Biochemist: This site mixes exposed leucines and a tyrosine with acidic side chains and a short loop, so a partner has to cover greasy surface while satisfying the polar groups beside it. The target is a DUF2247 domain-containing protein from Amycolatopsis, and the binder is a 67-residue minibinder.

The target sequence is MSDSDLVKFRIPASFVTDKVALTPAEAAYGFEHGWLTPDDVVKVALAAYEAFAAIPDTFEELALLLSDDYYRVPDLLSALPLREEKEEARVWFFLALAWVYDHKDSYADPLETVEMISADFGYPEGGRALLRFTPVDDDRPAGTESMYERWLEYIQRTKADLSKRTIGN

The starting binder is NRRELVISFRLAYFQGYDNPADFFEDFAEETDDDELRELARDVIEAGDADEDARRRALERFLKALAR

This is the structural model for those sequences.
Amino acid sequence: MSDSDLVKFRIPASFVTDKVALTPAEAAYGFEHGWLTPDDVVKVALAAYEAFAAIPDTFEELALLLSDDYYRVPDLLSALPLREEKEEARVWFFLALAWVYDHKDSYADPLETVEMISADFGYPEGGRALLRFTPVDDDRPAGTESMYERWLEYIQRTKADLSKRTIGN
Amino acid sequence: NRRELVISFRLAYFQGYDNPADFFEDFAEETDDDELRELARDVIEAGDADEDARRRALERFLKALAR
Repeated sequence: MSDSDLVKFRIPASFVTDKVALTPAEAAYGFEHGWLTPDDVVKVALAAYEAFAAIPDTFEELALLLSDDYYRVPDLLSALPLREEKEEARVWFFLALAWVYDHKDSYADPLETVEMISADFGYPEGGRALLRFTPVDDDRPAGTESMYERWLEYIQRTKADLSKRTIGN
Repeated sequence: NRRELVISFRLAYFQGYDNPADFFEDFAEETDDDELRELARDVIEAGDADEDARRRALERFLKALAR
């Protein structure tokens, strides 16, 4: 199951840091799943200097790596304790959906892509309203337009929620 | 301290400020180090080159700065 994801994607660091300030565990999660390159991890670590009041030791070391040292990224990330992974997966589900939303014109069927991503993440609770065949408790008309509206609302709400963990925490 | 300078230069470059060349020009004018001056000017000259050339110039400067 997990070795055969339906959707393969890479999300550049600039997109990630525009949407959310990642923790080291979340950067490790994205790296382990192949969504971030070593270069992207280093750029995420650099962005932490503007997002957090105190820079995690792991990000401090990563932020100084140059391309000759990128081979060290897996070892530096593997030293982190990865506990439940539930919050890390939630963040990356959001990023994947936000990525597809901003690049809809690159996908033949963006709503089907959302369904495939949902399957890859094990059908997260927050994504149920975005599945075509799942009943929803609102009075909006059925159809494609309402699905895109729910998708944008999910992205906006989740981004706002995640931004509460920024500078000054 | 040199680590803080490396981070500052990387943030200025990574964030794509409107004119990162001014940041490197100011450094080149004030430094006593001939090697760092020349490397900073190489970063400025690479500003219109392809992305790989810009990255390589920046990394040569950062390696020298970090010594």

How do they meet?

Structural biologist: Every structure and binding outcome here is computed, not measured. Binder helix 1 lies against target L46, Y49, A63 and L64, while helix 4 meets the target's L66, S67 and D68.

Biochemist: The opening round is Q15R in binder helix 1, where the glutamine grazes target E50. What happens?

Structural biologist: Predicted binding is essentially unchanged. R15 forms a salt bridge with E50, binder R3 pairs with target E60, and binder R10 gains a hydrogen bond to the target's L64 backbone. However, binder L62 loses target L66, so gains and losses may cancel. The start remains the best design so far.

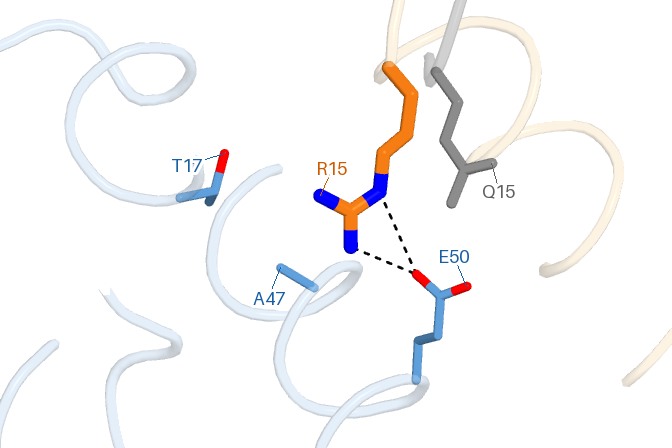
Q15R near target T17, A47 and E50, with the old side chain gray, the new one orange and target residues blue. In every panel, a dashed line is a polar contact in that particular model; the text goes by what most predictions agree on, which may be fewer bonds.

Biochemist: What about I7Y/R55Y? Binder I7 rests against target Y49, A63 and L64, and R55, in helix 4, hydrogen-bonds to target S67.

Structural biologist: The pair underperforms in silico and is dropped. No reliable binding arrangement emerges. Tyrosine may be too bulky for the isoleucine's niche, or a poor stand-in for arginine's long reach, but the two effects cannot be separated.

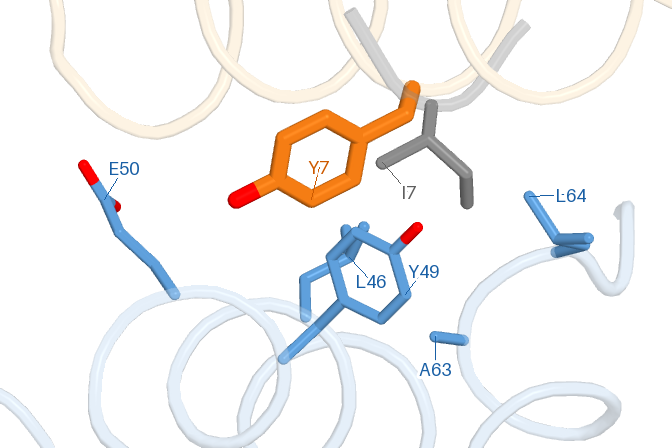
I7Y among target L46, Y49, A63 and L64.

Biochemist: And Q15V/Y17L/R55Y/K63G? Binder Q15 skims target E50, loop residue Y17 has no steady partner, R55 bonds to target S67, and K63 lies on target L66 and pairs with D68.

Structural biologist: Predicted binding is sharply reduced, so none is kept. The binder's placement becomes uncertain. Glycine removes the lysine's contacts and tends to loosen helices, though any of the four could contribute.

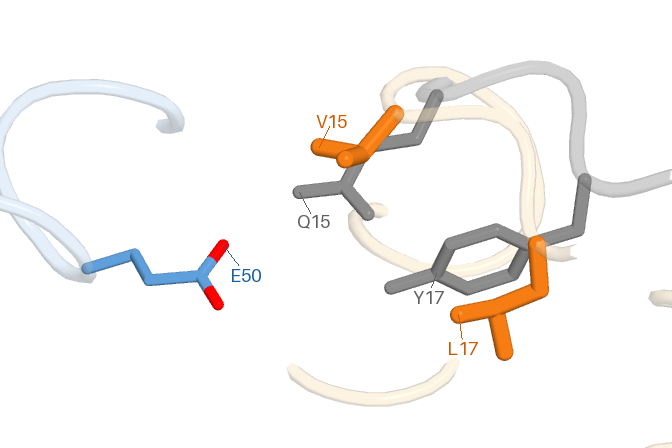
Q15V and Y17L, shown with target E50.

Biochemist: Next is R3K/L11K/F14Q/L62F. Binder R3 touches target L64, L11 touches L46, F14 has no lasting contact, and binder L62 meets target L66.

Structural biologist: This set is predicted to destabilize the complex severely and is discarded. There is no trustworthy pose to inspect. A lysine at 11 would put charge against a target leucine, which is one plausible cost among several.

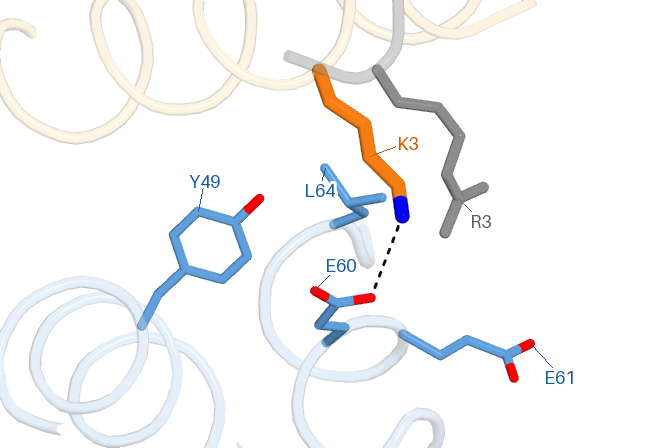
R3K near target Y49, E60, E61 and L64.

Biochemist: How does Q15N/E59W fare? Besides binder Q15 near target E50, it changes helix 4's E59, which leans on target L66 and hydrogen-bonds to S67, including its backbone.

Structural biologist: It underperforms badly in silico and is left behind. The models settle on no convincing complex. Tryptophan cannot accept hydrogen bonds as a carboxylate does, which I suspect matters, although Q15N is also present.

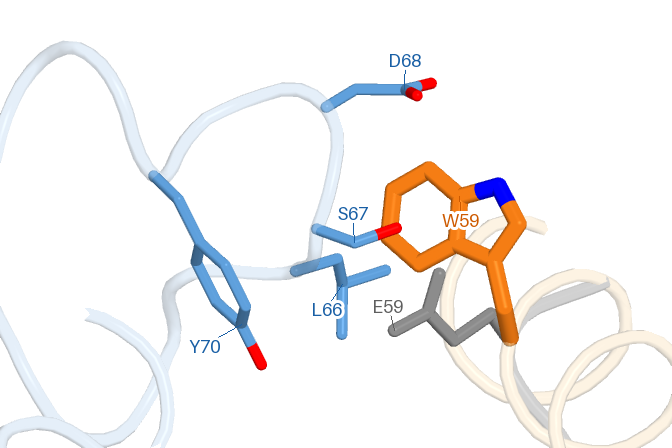
E59W laid onto the earlier design's pose, beside target L66, S67, D68 and Y70.

Biochemist: What does K63S do alone? That binder lysine covers target L66 and forms a salt bridge with D68.

Structural biologist: It is predicted to diminish binding, so lysine stays. The pose is no longer well defined. Serine probably lacks both the length to cover the leucine and the charge to complement the acidic residues nearby.

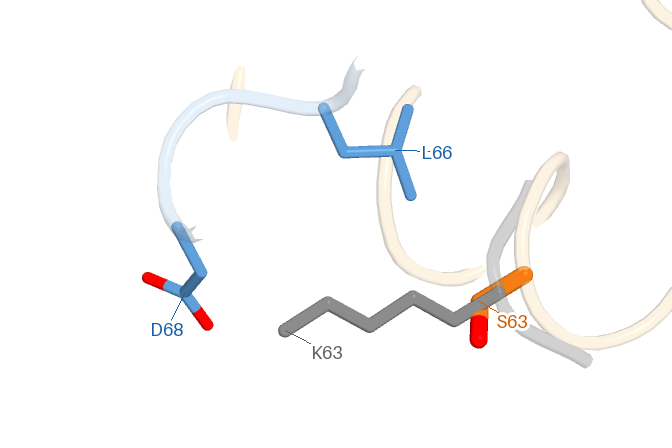
K63S beside target L66 and D68.

Biochemist: Then comes Q15G/R55E/E59H/K63L. Binder Q15 brushes target E50, R55 and E59 bond to S67, and E59 and K63 touch L66, with K63 also reaching D68.

Structural biologist: Predicted binding is greatly reduced, and the start still stands. No dependable pose is found. Helix 4's polar contacts are all altered at once, and positive charge is lost near target aspartates, which may explain the drop.

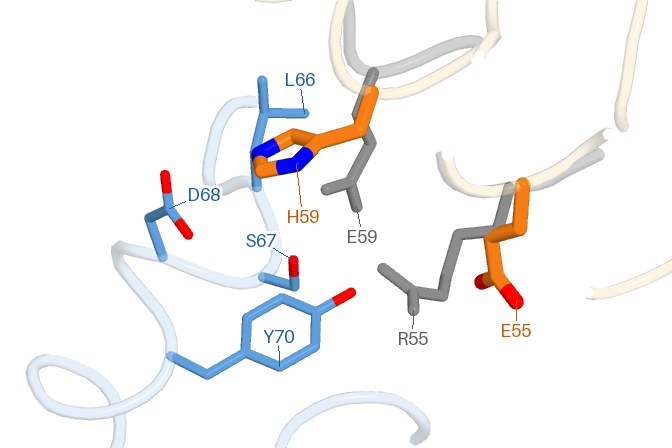
E59H and R55E laid onto the earlier design's pose, near target L66, S67, D68 and Y70.

Biochemist: What of L11I/F14L/E45D/A66L? Binder L11 sits on target L46, while F14, E45 in helix 3 and A66 in helix 4 have no steady target contacts.

Structural biologist: This combination outperforms the start in silico and becomes the best design so far. I11 reaches target Y49 as well as L46, and L14 lightly touches L46. Binder D45 and L66 make no steady contact. The branched isoleucine may fit this hydrophobic patch better, but no variant tests it alone.

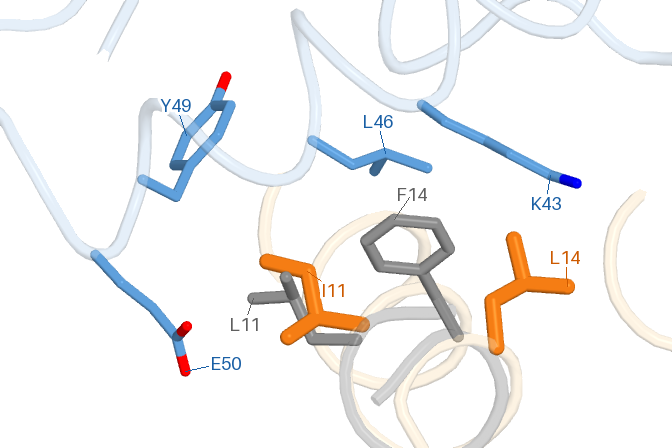
L11I and F14L near target K43, L46, Y49 and E50.

Biochemist: On that new background, what about E59I? The binder glutamate nestles against target L66 and S67 and hydrogen-bonds to the serine, backbone included.

Structural biologist: It is predicted to destabilize the complex strongly, so E59 stays. The binder has no clear placement. This single substitution suggests that hydrophobic contact cannot replace the carboxylate's hydrogen bonds, consistent with the variants carrying tryptophan or histidine there.

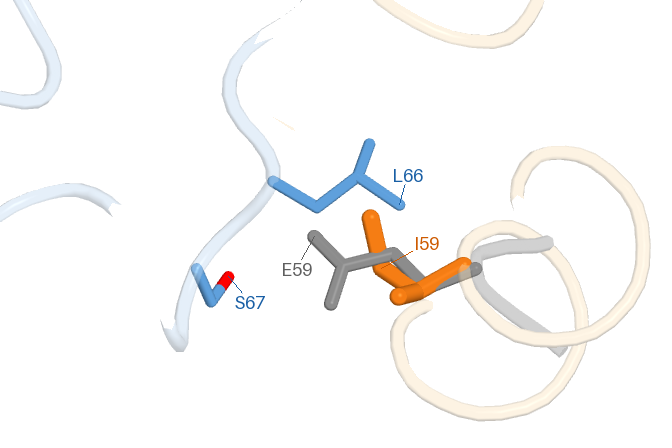
E59I laid onto the earlier design's pose, beside target L66 and S67.

Biochemist: How about S8H/R10K in helix 1? Binder S8 has no steady partner. R10 lies against target L46 and L66 and hydrogen-bonds to the backbone of A63 and L65.

Structural biologist: Predicted binding is improved, and both substitutions carry forward. K10 keeps L46 and the backbone bonds but not L66, while H8 makes no stable contact. A compact ammonium group may suit those backbone carbonyls, though the histidine could contribute indirectly.

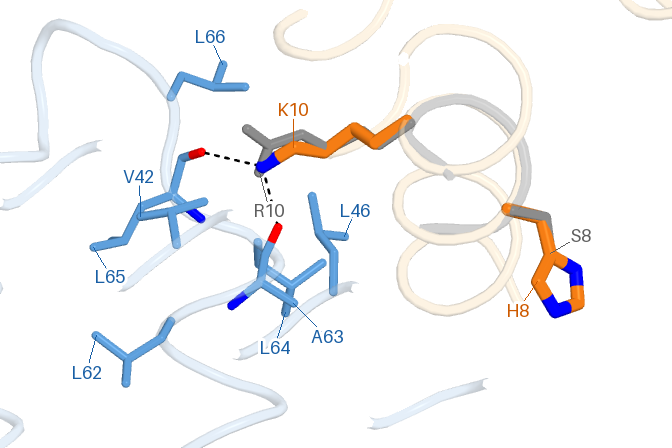
R10K and S8H, shown with target L46, A63, L65 and L66.

Biochemist: And D33S/K63R? Binder D33 is in a loop without steady target contact, and K63 at this stage touches only target L66.

Structural biologist: Predicted binding is about the same, so neither is adopted. R63 keeps L66 and forms salt bridges with target D68 and D69, while S33 stays off the interface. Exposed ion pairs compete with water, which may limit their value, or D33S may offset a gain.

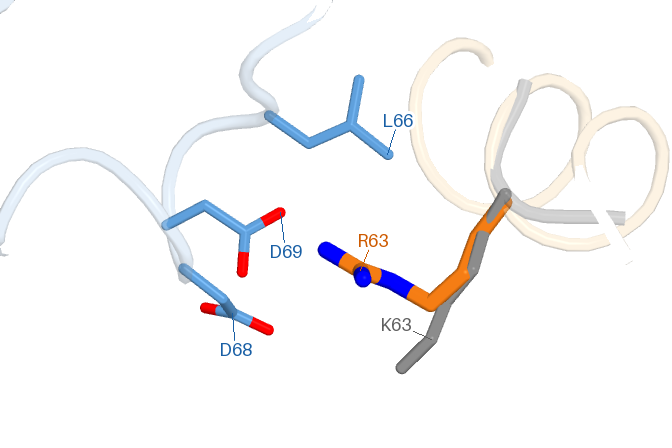
K63R beside target L66, D68 and D69.

Biochemist: Next, H8F/T31I. Neither binder H8 nor loop residue T31 consistently touches the target.

Structural biologist: The variant performs on a par in silico, and the best design so far is retained. Neither new side chain engages the target. Binder I11 loses target L46 and E59 loses its packing against S67, apparently at little cost.

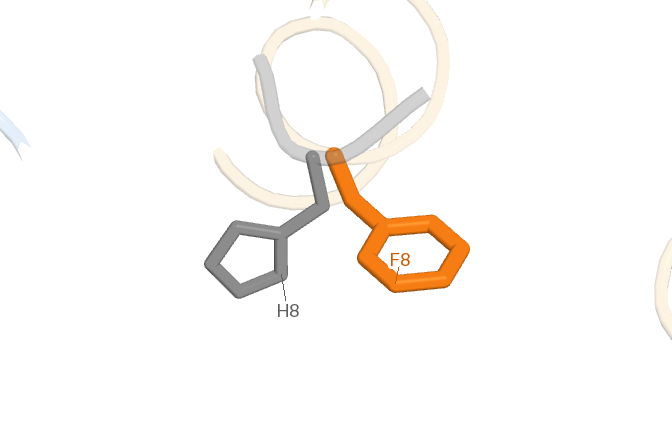
H8F, with no target residue close enough to be drawn.

Biochemist: What follows from L14E/K63I? Binder L14 just grazes target L46, and K63 rests on target L66.

Structural biologist: The pair is predicted to diminish binding and is set aside. The binder docks differently: E14 touches target L66 and hydrogen-bonds to S67, while I63 moves to L64. The new glutamate may compete for the site E59 occupied, and losing the charge at 63 could also matter.

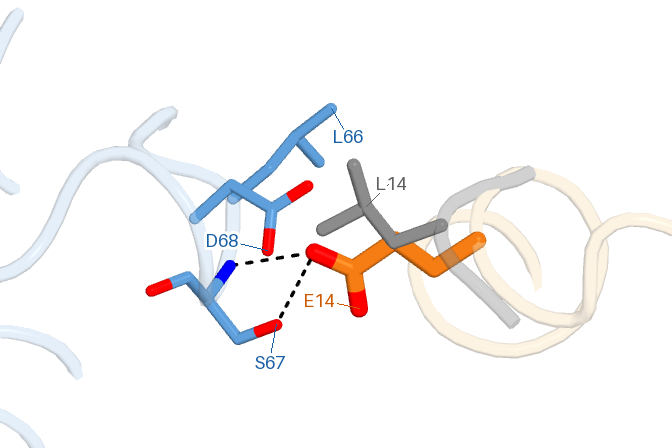
L14E near target L66, S67 and D68, with the old binder laid onto the variant's pose.

Biochemist: What about F9M, at a helix 1 position with no steady target contact?

Structural biologist: It is predicted to boost binding, giving a new best design so far. M9 has no steady target partner either, so the contacts do not explain the gain. Flexible methionine might help the binder's own helices settle, but that is conjecture.

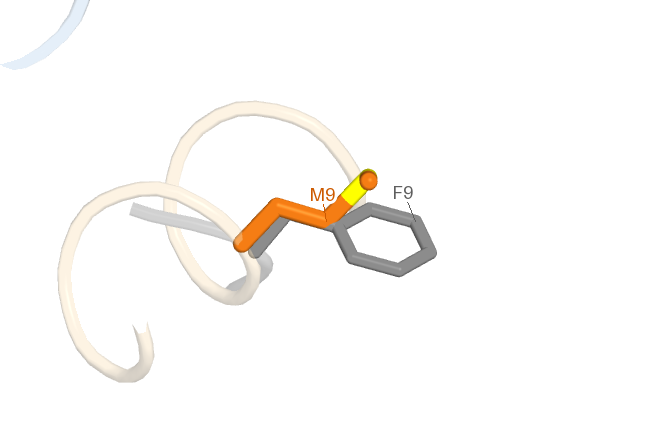
F9M, with no target residue within drawing range.

Biochemist: Now E29R/K63R. Binder E29, in helix 2, has no regular target partner, and K63 lies on target L66.

Structural biologist: These are predicted to stabilize the complex, and both are kept. R63 retains L66 and forms a salt bridge with target D69, while R29 stays off the interface. Added positive charge may suit this acidic target. Since K63R with D33S made no difference on an earlier background, R63 cannot take sole credit.

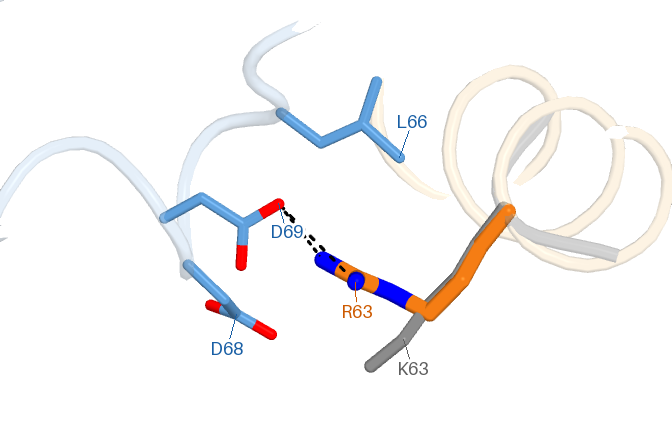
K63R with target L66, D68 and D69.

Biochemist: How does N1S/V6A do? Binder N1 is at the tip of the chain without steady contact, and V6 presses on target L64.

Structural biologist: Predicted binding is reduced, so both are dropped. A6 only brushes L64, and S1 has no partner. Binder I7 trades target A63 for E60, R63 adds D68, and binder L66 reaches target L64. Those additions seem not to repay the loss of valine's hydrophobic cover, though V6A is not tested alone.

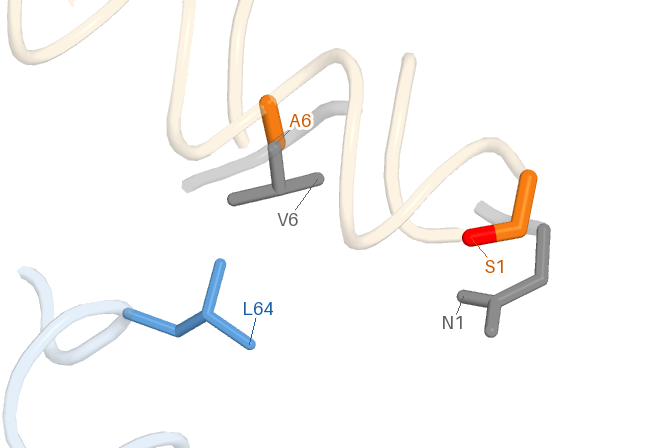
V6A and N1S, shown with target L64.

Biochemist: And Q15R/A21L? Binder Q15 now sits against target L46, while A21, in helix 2, has no lasting target contact.

Structural biologist: Predicted binding is effectively unchanged, and neither is carried forward. R15 exchanges L46 for a salt bridge with target E50, and L21 makes no steady contact. As in the opening round, that ion pair brings no evident net benefit.

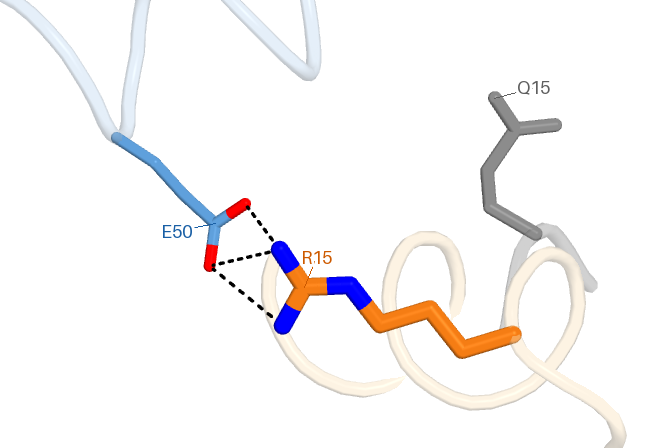
Q15R near target E50, with the old binder laid onto the variant's pose.

Biochemist: What does F61L do? This helix 4 phenylalanine has no steady contact with the target.

Structural biologist: It underperforms in silico, so F61 remains. L61 also has no target partner, yet the binder adopts a different pose. Direct contacts offer no explanation; perhaps the ring braces helix 4 within the binder.

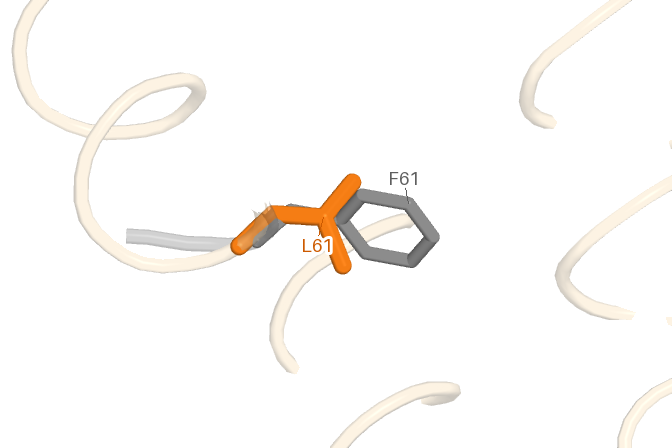
F61L, with the old binder laid onto the variant's pose and no target residue near enough to draw.

Biochemist: What about Q15V/R55N/L62W/R63Y? Binder Q15 touches target L46, R55 bonds to S67, L62 and R63 flank target L66, and R63 pairs with D69.

Structural biologist: The set is predicted to diminish binding substantially and is not kept. W62 and Y63 still touch target L66, and binder I7 gains E60, but V15 and N55 lose their partners and the D69 salt bridge disappears. Aromatic bulk apparently cannot make up for those losses, though individual effects are unresolved.

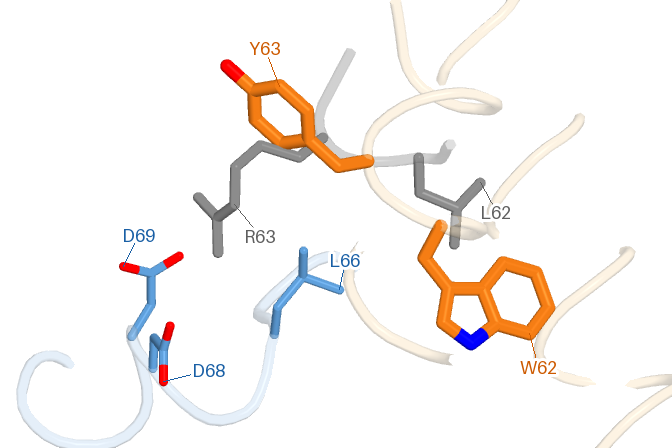
R63Y and L62W near target L66, D68 and D69.

Biochemist: Which design comes out best overall?

Structural biologist: The one carrying S8H/F9M/R10K/L11I/F14L/E29R/E45D/K63R/A66L. It far outperforms the start in silico, and its interface is predicted with confidence.

Its sequence is NRRELVIHMKIAYLQGYDNPADFFEDFARETDDDELRELARDVIDAGDADEDARRRALERFLRALLR

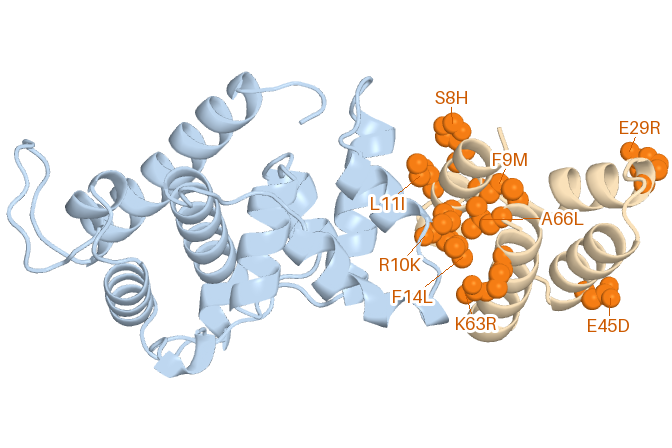
The final complex, with the target pale blue, the binder pale orange and side chains that differ from the start as orange spheres.

Biochemist: So what does this target want from a binder?

Structural biologist: On helix 1, the predictions favor medium-sized aliphatic side chains: binder V6, I7 and I11 cover the target's L46, Y49, A63 and L64, with Q15 at the edge. Positive side chains complete that face, with K10 bonding to the backbone of target A63 and L65, and R3 lying on L64 while pairing with E60 and E61.

On helix 4, they favor glutamate at 59 to hydrogen-bond with target S67, supported by R55. Binder L62 and a long, positive residue at 63 cover target L66, the latter also reaching toward D68 or D69. Away from the interface, methionine at 9 and phenylalanine at 61 are preferred over the alternatives tried.

The predictions argue most clearly against replacing E59 with a hydrophobic residue or shortening position 63 to serine. Less certainly, because other substitutions came along, they disfavor shrinking V6, an aromatic ring at 7, charge at 11 or 14, and replacing R55. Extra salt bridges at the rim do not by themselves promise better predicted binding.